Designing a nanobody against the chaperone SecB

The starting design is a 116-residue nanobody that sits against the strands of SecB, a protein-export chaperone from Thermodesulfobacteriota, touching it with all three CDR loops. Every structure and outcome here comes from computation, not from experiment.

Target sequence: MTDSNDLTFLDFRLVKLDFCINEQFSNVGQATVRTEFKVRQENNGARLKVYLTIFFKDKTAPFSIHLEGVGLFELKKPLNDTEIEELTHTYCTTTIFPYMREIIADISRRAGFPPLHIPQIDFAQVFKQQATEQTHHTLH

Starting design: EVKLVESGGGLVQPGGSLRLSCAASGSIFSFDEMGWYRQTPGKQRDLVADIVWGFKAYYGDSVKGRFTISRDNTKNTVYLQMNSLKPEDTAVYYCYGKKEGSPAYWGQGTQVTVSS

Predicted starting complex, target first:
Amino acid sequence: MTDSNDLTFLDFRLVKLDFCINEQFSNVGQATVRTEFKVRQENNGARLKVYLTIFFKDKTAPFSIHLEGVGLFELKKPLNDTEIEELTHTYCTTTIFPYMREIIADISRRAGFPPLHIPQIDFAQVFKQQATEQTHHTLH
Amino acid sequence: EVKLVESGGGLVQPGGSLRLSCAASGSIFSFDEMGWYRQTPGKQRDLVADIVWGFKAYYGDSVKGRFTISRDNTKNTVYLQMNSLKPEDTAVYYCYGKKEGSPAYWGQGTQVTVSS
Repeated sequence: MTDSNDLTFLDFRLVKLDFCINEQFSNVGQATVRTEFKVRQENNGARLKVYLTIFFKDKTAPFSIHLEGVGLFELKKPLNDTEIEELTHTYCTTTIFPYMREIIADISRRAGFPPLHIPQIDFAQVFKQQATEQTHHTLH
Repeated sequence: EVKLVESGGGLVQPGGSLRLSCAASGSIFSFDEMGWYRQTPGKQRDLVADIVWGFKAYYGDSVKGRFTISRDNTKNTVYLQMNSLKPEDTAVYYCYGKKEGSPAYWGQGTQVTVSS
């Protein structure tokens, strides 16, 4: 596992937020929402940008979200492509995810829903499997 | 249409100085990052300097201490002060600008030639 001491986190920025209420939502029971994650990175040898996208594919959710954020990191030493990919899928996404989780909770609350708090995510596992992370949320 | 226009290139003797400017036209947004690359014939573009998200400027090793990048934060304009120029600094210098979430924009380049 590549050591997190190889990067310094500098800042996070919002790139895209697309939020729409599903007016056809019917809550006749518990709703399971499939949350998907995508990552990409840009590396110039000194600075690394990691873009994390969080979105729903499920039309049965009470709202839809498409959120993209980017973290800026400084490399403490040159890193090869394998090291960069490992850090991107583990340290970098884990570092920027709390910023994005807060945005999701805030926008859902402002739209009149109970805040949607996405649970802790094992990003190493998510990106290895290319799996959709399933979020269980009950609305009244 | 967003266009980046470089100016300030030219011919200078070794040890001399030049100041490059790059201004965006047609943009309704402030770039998140701006900077300079340079290219000599038959080689890939090399990063010379950039300013990313207002953080401390980054410089390529071969120009550190001799070149200074600066940016007008209220405008999409970036400058490169090049001092103590050497023949190996001869290249076409390209300005670029990037808004996060969009592809980078590039200028057409300005020639810098350092020759006695």

Residues are numbered sequentially along each chain, not by an antibody scheme. CDR2 supplies most of the packing. Its W53 lies against target D11, F12, R13, V70 and L72, with a backbone hydrogen bond to R13. Binder V52 rests on target L72, binder F55 on target L10, D11 and L72, and binder Y58 on target A46, while binder K56 has a backbone hydrogen bond with target R47.

The other loops supply charge pairs. In CDR1, D32 forms a salt bridge with target R13, and E33 with target K49. In CDR3, K98 pairs with target E42 while lying near the like charge of K49. Binder E100 pairs with target K49, packs against it and V70, and hydrogen-bonds to Y51. Each trial changes the best design so far, the incumbent, and is judged against it.

1. After W53Y, how well does this binder bind? Probably far less well than before. The variant has no reliable placement on the target, so the tyrosine's contacts are unknown. Tryptophan's double ring spreads from target D11, F12 and R13 across to V70 and L72, and a smaller ring may cover too little of that surface when nothing else changes. The starting design remains the incumbent.

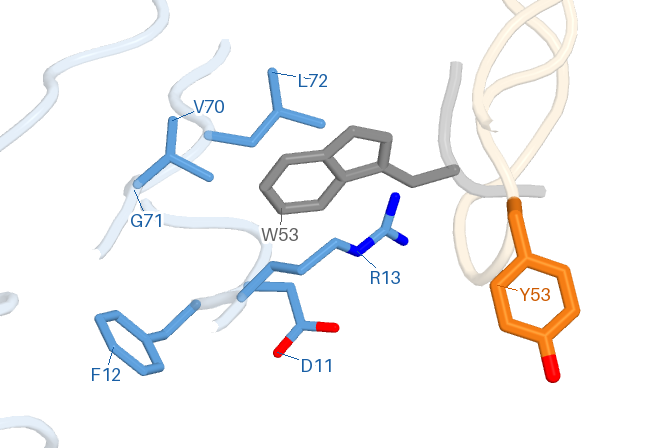
W53Y beside target D11, F12, R13, V70 and L72, with the old side chain gray, the new one orange and the target's residues blue. In every panel, a dashed line is a polar contact in that particular model; the text counts only contacts that most of the models share.

2. Does V52R + W53H + F55H + E100R improve binding to the target? No, it is predicted to make binding much worse, and it is set aside. Polar side chains replace the binder's hydrophobic cluster around target L72, and a positive charge replaces an acid paired with target K49. Either could be costly, but the variant finds no convincing position, and the blame cannot be divided.

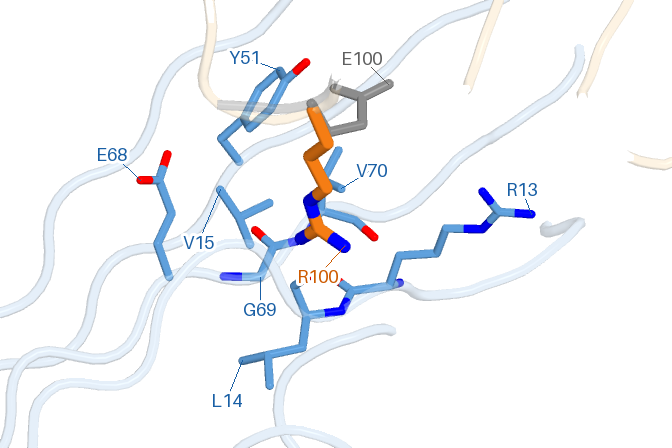
E100R, overlaid on the earlier design's pose, near target R13, V15, Y51, E68 and V70.

3. Does E100R alone help or harm binding? It harms predicted binding, so the glutamate stays. Binder E100 has a salt bridge to target K49 and a hydrogen bond to Y51. Where the arginine would settle is uncertain, but it cannot pair with a lysine, which suggests that this position needs a negative charge.

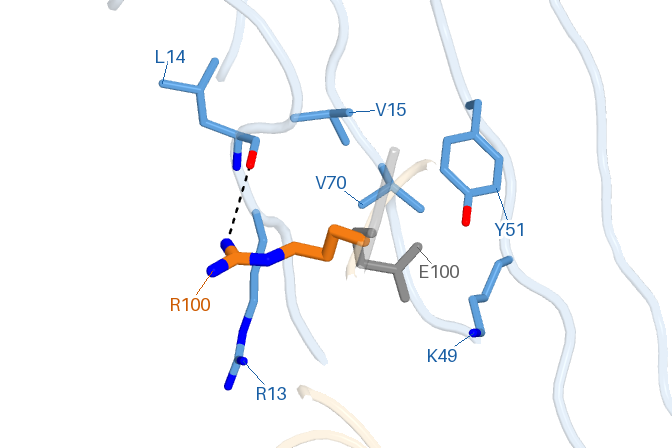
E100R among target R13, V15, K49, Y51 and V70.

4. With D50E, how well does the nanobody bind? Probably better than before. The aspartate in CDR2 only grazes target N44, whereas glutamate hydrogen-bonds to it and forms a salt bridge with target R47. The charge is unchanged, so the gain seems to come from the reach of one extra methylene group. Elsewhere, binder E33 also pairs with target R47, and binder Y58 settles against target R47 and E74, although binder F55 loses its packing on target L10, D11 and L72. D50E is carried forward in the new incumbent.

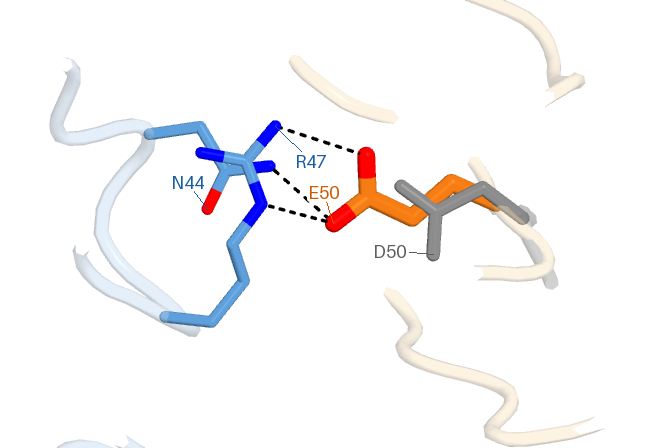
D50E with target N44 and R47.

5. Does K98Y improve binding? No, the predicted binding is far worse, and the change is dropped. The binder's lysine forms a salt bridge with target E42, which a neutral ring cannot reproduce. Losing that pair is a plausible cause, though the modelled complex is too uncertain to show what tyrosine does instead.

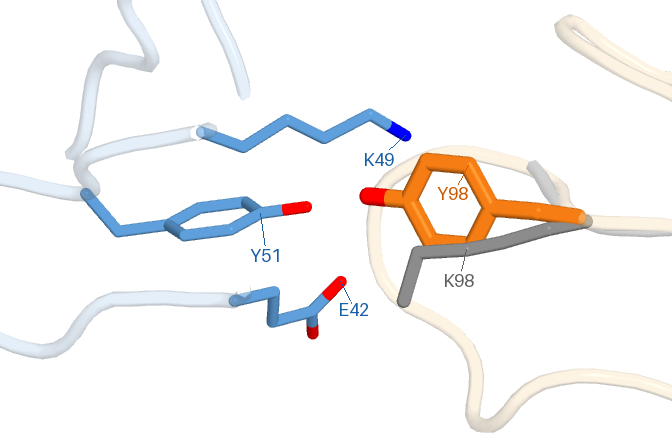
K98Y, superimposed on the earlier pose, beside target E42, K49 and Y51.

6. Is D32Q + E33L + E50L + Y58M a help or a harm? A large harm, by prediction, with no dependable binding arrangement. In the incumbent, the three acids pair with target R13, R47 and K49, while binder Y58 lies against target A46, R47 and E74 and hydrogen-bonds to E74. Neutral replacements probably leave those basic residues without partners, though the loss of the ring may matter too. The incumbent stands.

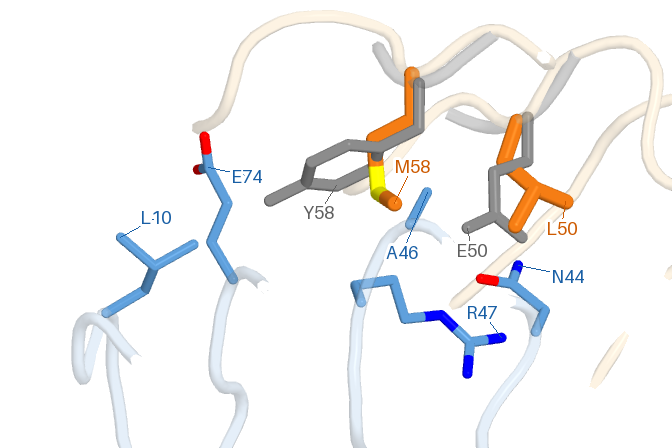
Y58M and E50L, placed on the earlier pose, with target L10, N44, A46, R47 and E74.

7. After D32T + W53F + Y58R + G101R, how well does the binder bind? Probably much less well, so none of these is kept. The set removes the acid paired with target R13 and shrinks the ring over V70 and L72. It also puts arginines where the binder's tyrosine meets target R47 and where its glycine brushes target V15 and Y51. Extra positive charge may suit this largely basic surface poorly, but there is no trustworthy structure to confirm that.

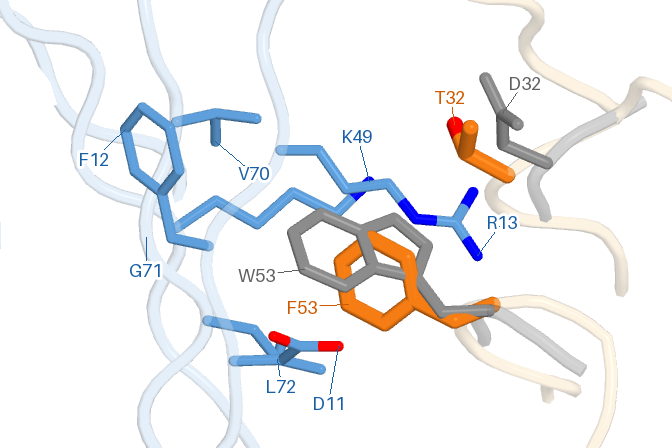
W53F and D32T, overlaid on the earlier pose, near target D11, R13, K49, V70 and L72.

8. Does D32W + E33I + E50F + G101L improve binding? No, it is expected to weaken binding greatly, and the incumbent is unchanged. Hydrophobic side chains replace the binder acids facing target R13, R47 and K49, as well as a glycine that hardly meets the target. The variant cannot be placed with confidence. As in trial 6, greasy groups appear to be poor substitutes for charge pairs here.

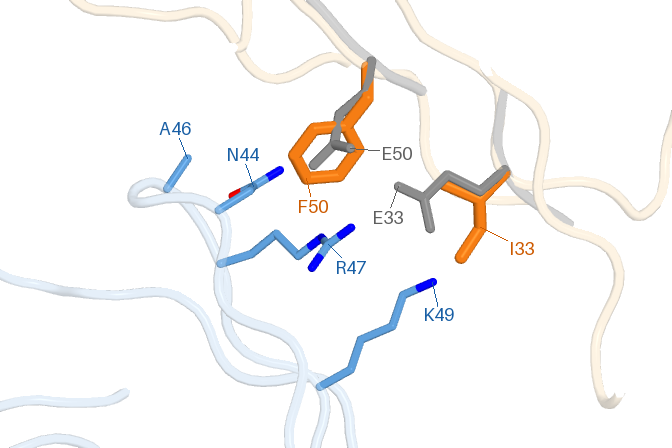
E50F and E33I, set onto the earlier pose, beside target N44, A46, R47 and K49.

9. Does K98W help or harm? It harms predicted binding badly, leaving no clear docking position, so the lysine stays. Like tyrosine, tryptophan cannot keep the salt bridge to target E42. The two results suggest that this binder position needs its positive charge, lacks room for a ring, or both.

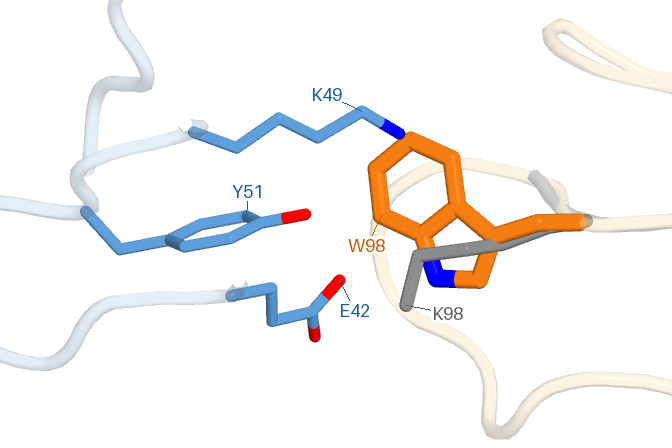
K98W, overlaid on the earlier pose, with target E42, K49 and Y51.

10. With D50E now in place, how well does the binder bind after W53Y? Probably far less well than the incumbent, which is retained. Tryptophan still spans the target patch around R13, V70 and L72, and the tyrosine variant again has no reliable placement. The added contacts at target N44 and R47 apparently do not make up for the smaller ring.

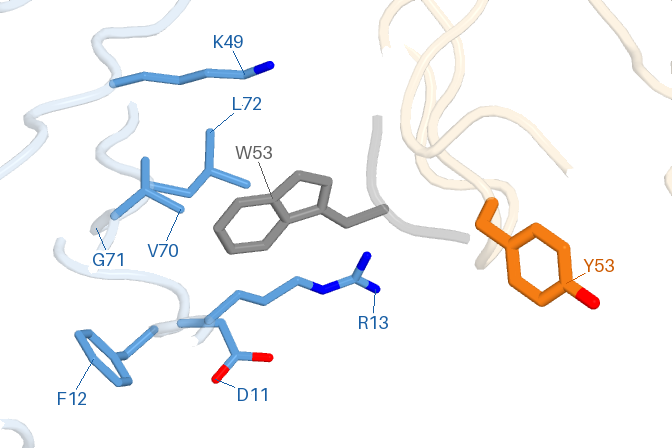
W53Y, superimposed on the earlier pose, among target D11, F12, R13, K49, V70 and L72.

11. Does Y58F improve binding to the target? Yes, according to the prediction. Removing the hydroxyl gives up a hydrogen bond to target E74, but the ring keeps its packing against A46, R47 and E74 and now reaches target L10 and L72 as well. A hydroxyl is costly to bury, so the plain ring may nestle more easily against these leucines. Although binder E100 stops packing against target K49, the balance is favorable. The incumbent now carries D50E + Y58F.

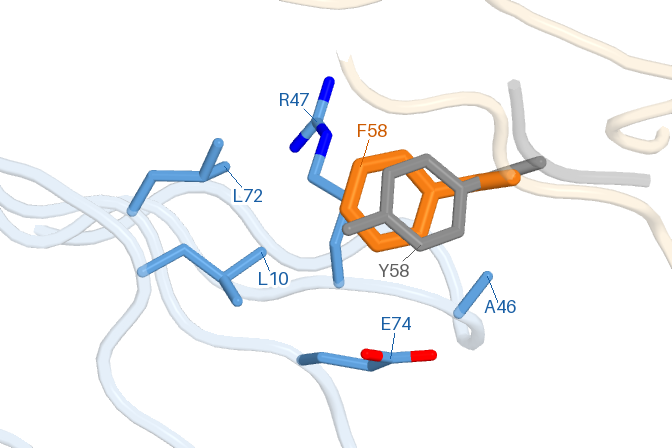
Y58F with target L10, A46, R47, L72 and E74.

12. Does D32N + E33P + Y59L + G101L help or harm binding? It does severe harm in the prediction and is discarded. Binder Y59 and G101 only skim target A46 and V15, whereas the two acids form salt bridges with target R13, R47 and K49. Their loss is the likelier cause, and proline may also distort CDR1, but the placement is uncertain and no change is tested alone.

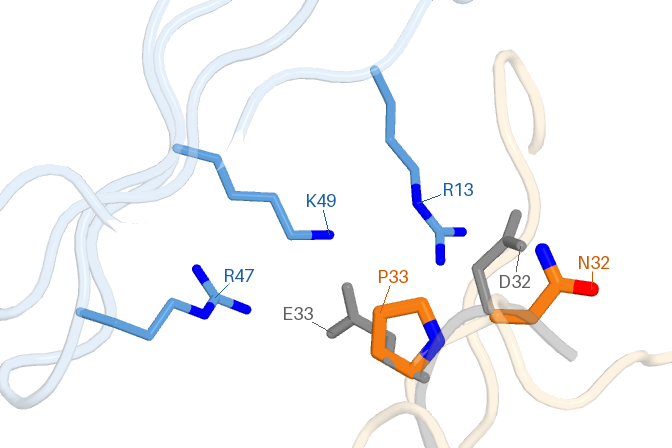
E33P and D32N, placed on the earlier pose, near target R13, R47 and K49.

13. When W53Y is added to D50E + Y58F, how well does the binder bind? Probably less well than before, so the incumbent holds. This time the tyrosine's contacts can be read. It keeps the backbone hydrogen bond to target R13 and packs against R13 and L72, but gives up D11, F12 and V70. Binder F58 also slips off target L72, and binder K98 loses its salt bridge with target E42. The smaller ring seems to loosen the interface beyond its own site.

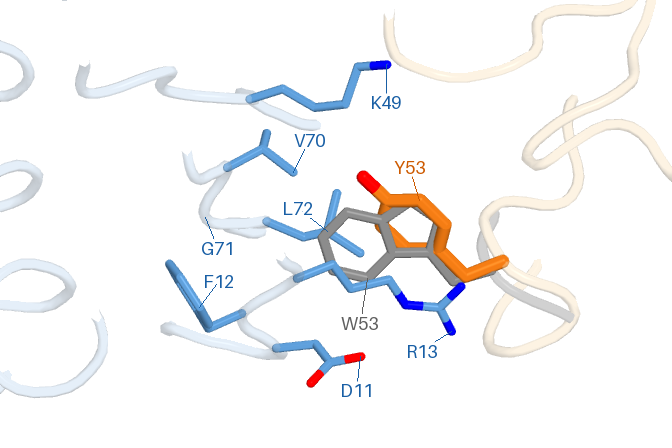
W53Y against target D11, F12, R13, V70 and L72.

14. Does V52I + W53Y + K56H + E100D improve binding? Yes, predicted binding improves, and all four changes enter the incumbent. Binder I52 keeps the valine's contact with target L72 and adds R47. Binder H56 gives up the lysine's salt bridge to target E74, but extends its packing from target L10 to D11 and L72 and hydrogen-bonds to D11. Binder Y53 covers target D11, R13 and L72, missing F12 and V70. Binder D100 still pairs with target K49 but lacks the hydrogen bond to Y51. Elsewhere, binder D32 loses its bridge to target R13, and binder E33 comes near the like charge of target E42, while binder K98 is no longer close to target K49. The added packing from its neighbors may be what makes Y53 tolerable, but no single change can claim the gain.

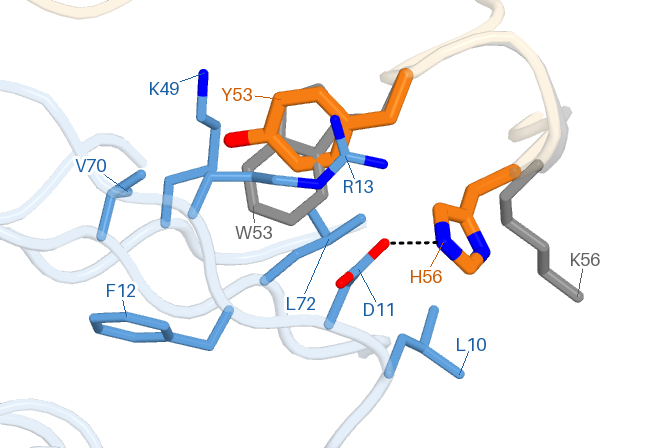
W53Y and K56H beside target L10, D11, F12, R13, V70 and L72.

15. Does F58Y help or harm? It harms the modelled binding, and phenylalanine stays. With the hydroxyl restored, the ring still meets target A46, R47 and E74 but loses L10 and L72. Binder H56 also loses its hydrogen bond to target D11, though binder I52 gains contact with target K49. This mirrors trial 11 and strengthens the inference that a ring without the hydroxyl fits the leucines better.

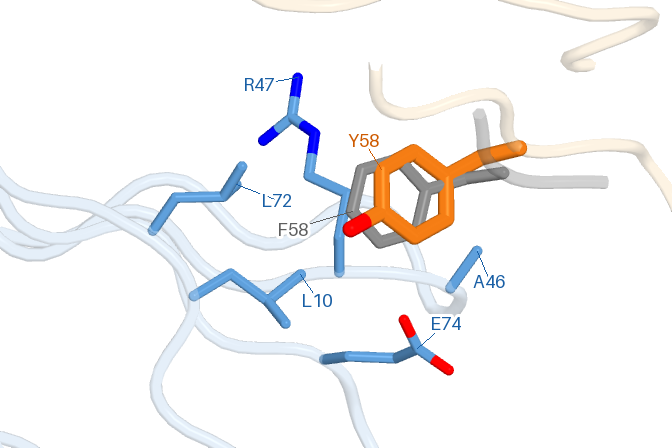
F58Y among target L10, A46, R47, L72 and E74.

16. After Y53W + H56K + K98Q + D100E, how well does this binder bind? Probably less well, and the incumbent is kept. Tryptophan regains target F12 and V70, glutamate regains the hydrogen bond to target Y51, and binder D32 pairs again with target R13. However, binder K56 trades the histidine's contacts with target D11 and L72 for a bridge to E74, and binder Q98 makes no lasting contact where lysine pairs with target E42. That lost pair would fit trials 5 and 9, although K98Q is not isolated here.

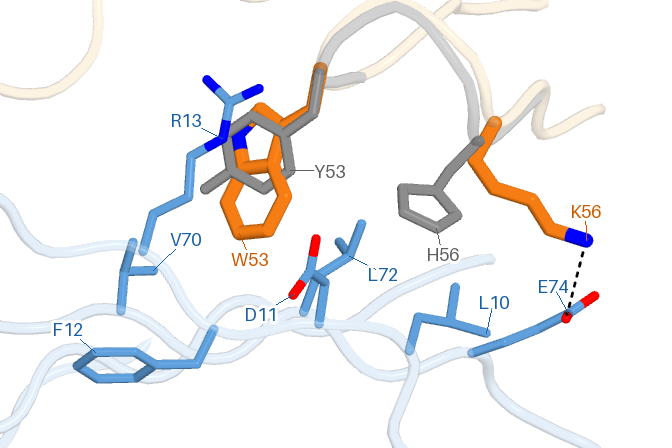
Y53W and H56K with target L10, D11, F12, R13, V70, L72 and E74.

The best design overall comes from trial 14 and carries D50E + V52I + W53Y + K56H + Y58F + E100D. It is predicted to bind far better than the starting design, and its interface is modelled with confidence.

Final design: EVKLVESGGGLVQPGGSLRLSCAASGSIFSFDEMGWYRQTPGKQRDLVAEIIYGFHAFYGDSVKGRFTISRDNTKNTVYLQMNSLKPEDTAVYYCYGKKDGSPAYWGQGTQVTVSS

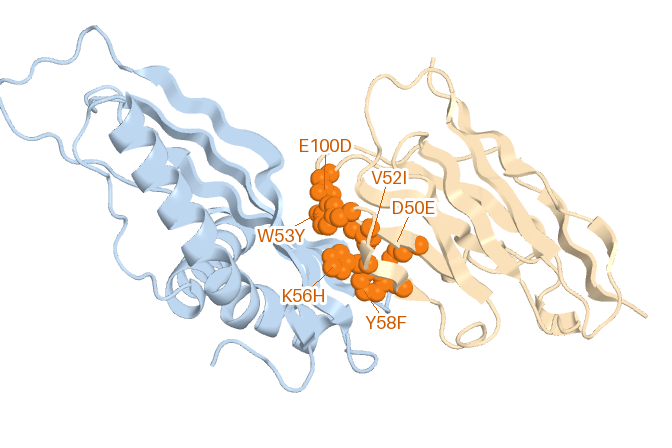
The whole final complex, with the target pale blue, the binder pale orange and the side chains that differ from the start as orange spheres.

Against this face of SecB, the predictions favor matched charges alongside close CDR2 packing. Acids at binder positions 33, 50 and 100 meet target R47 and K49. At 50, glutamate is preferred to aspartate and also hydrogen-bonds to target N44, as does the binder's framework Y37. Lysine at binder position 98 supplies the partner for target E42.

The favored packing centers on target L72 and extends to L10 and D11. Binder position 58 does better with phenylalanine than with tyrosine. Position 53 favors tryptophan when it alone is varied, and tyrosine comes out ahead only together with binder I52, H56 and D100, the best combination seen. The predictions argue against rings at 98, arginine at 100, and sets of changes that strip the binder's acids or replace its hydrophobic CDR2 cluster with polar side chains.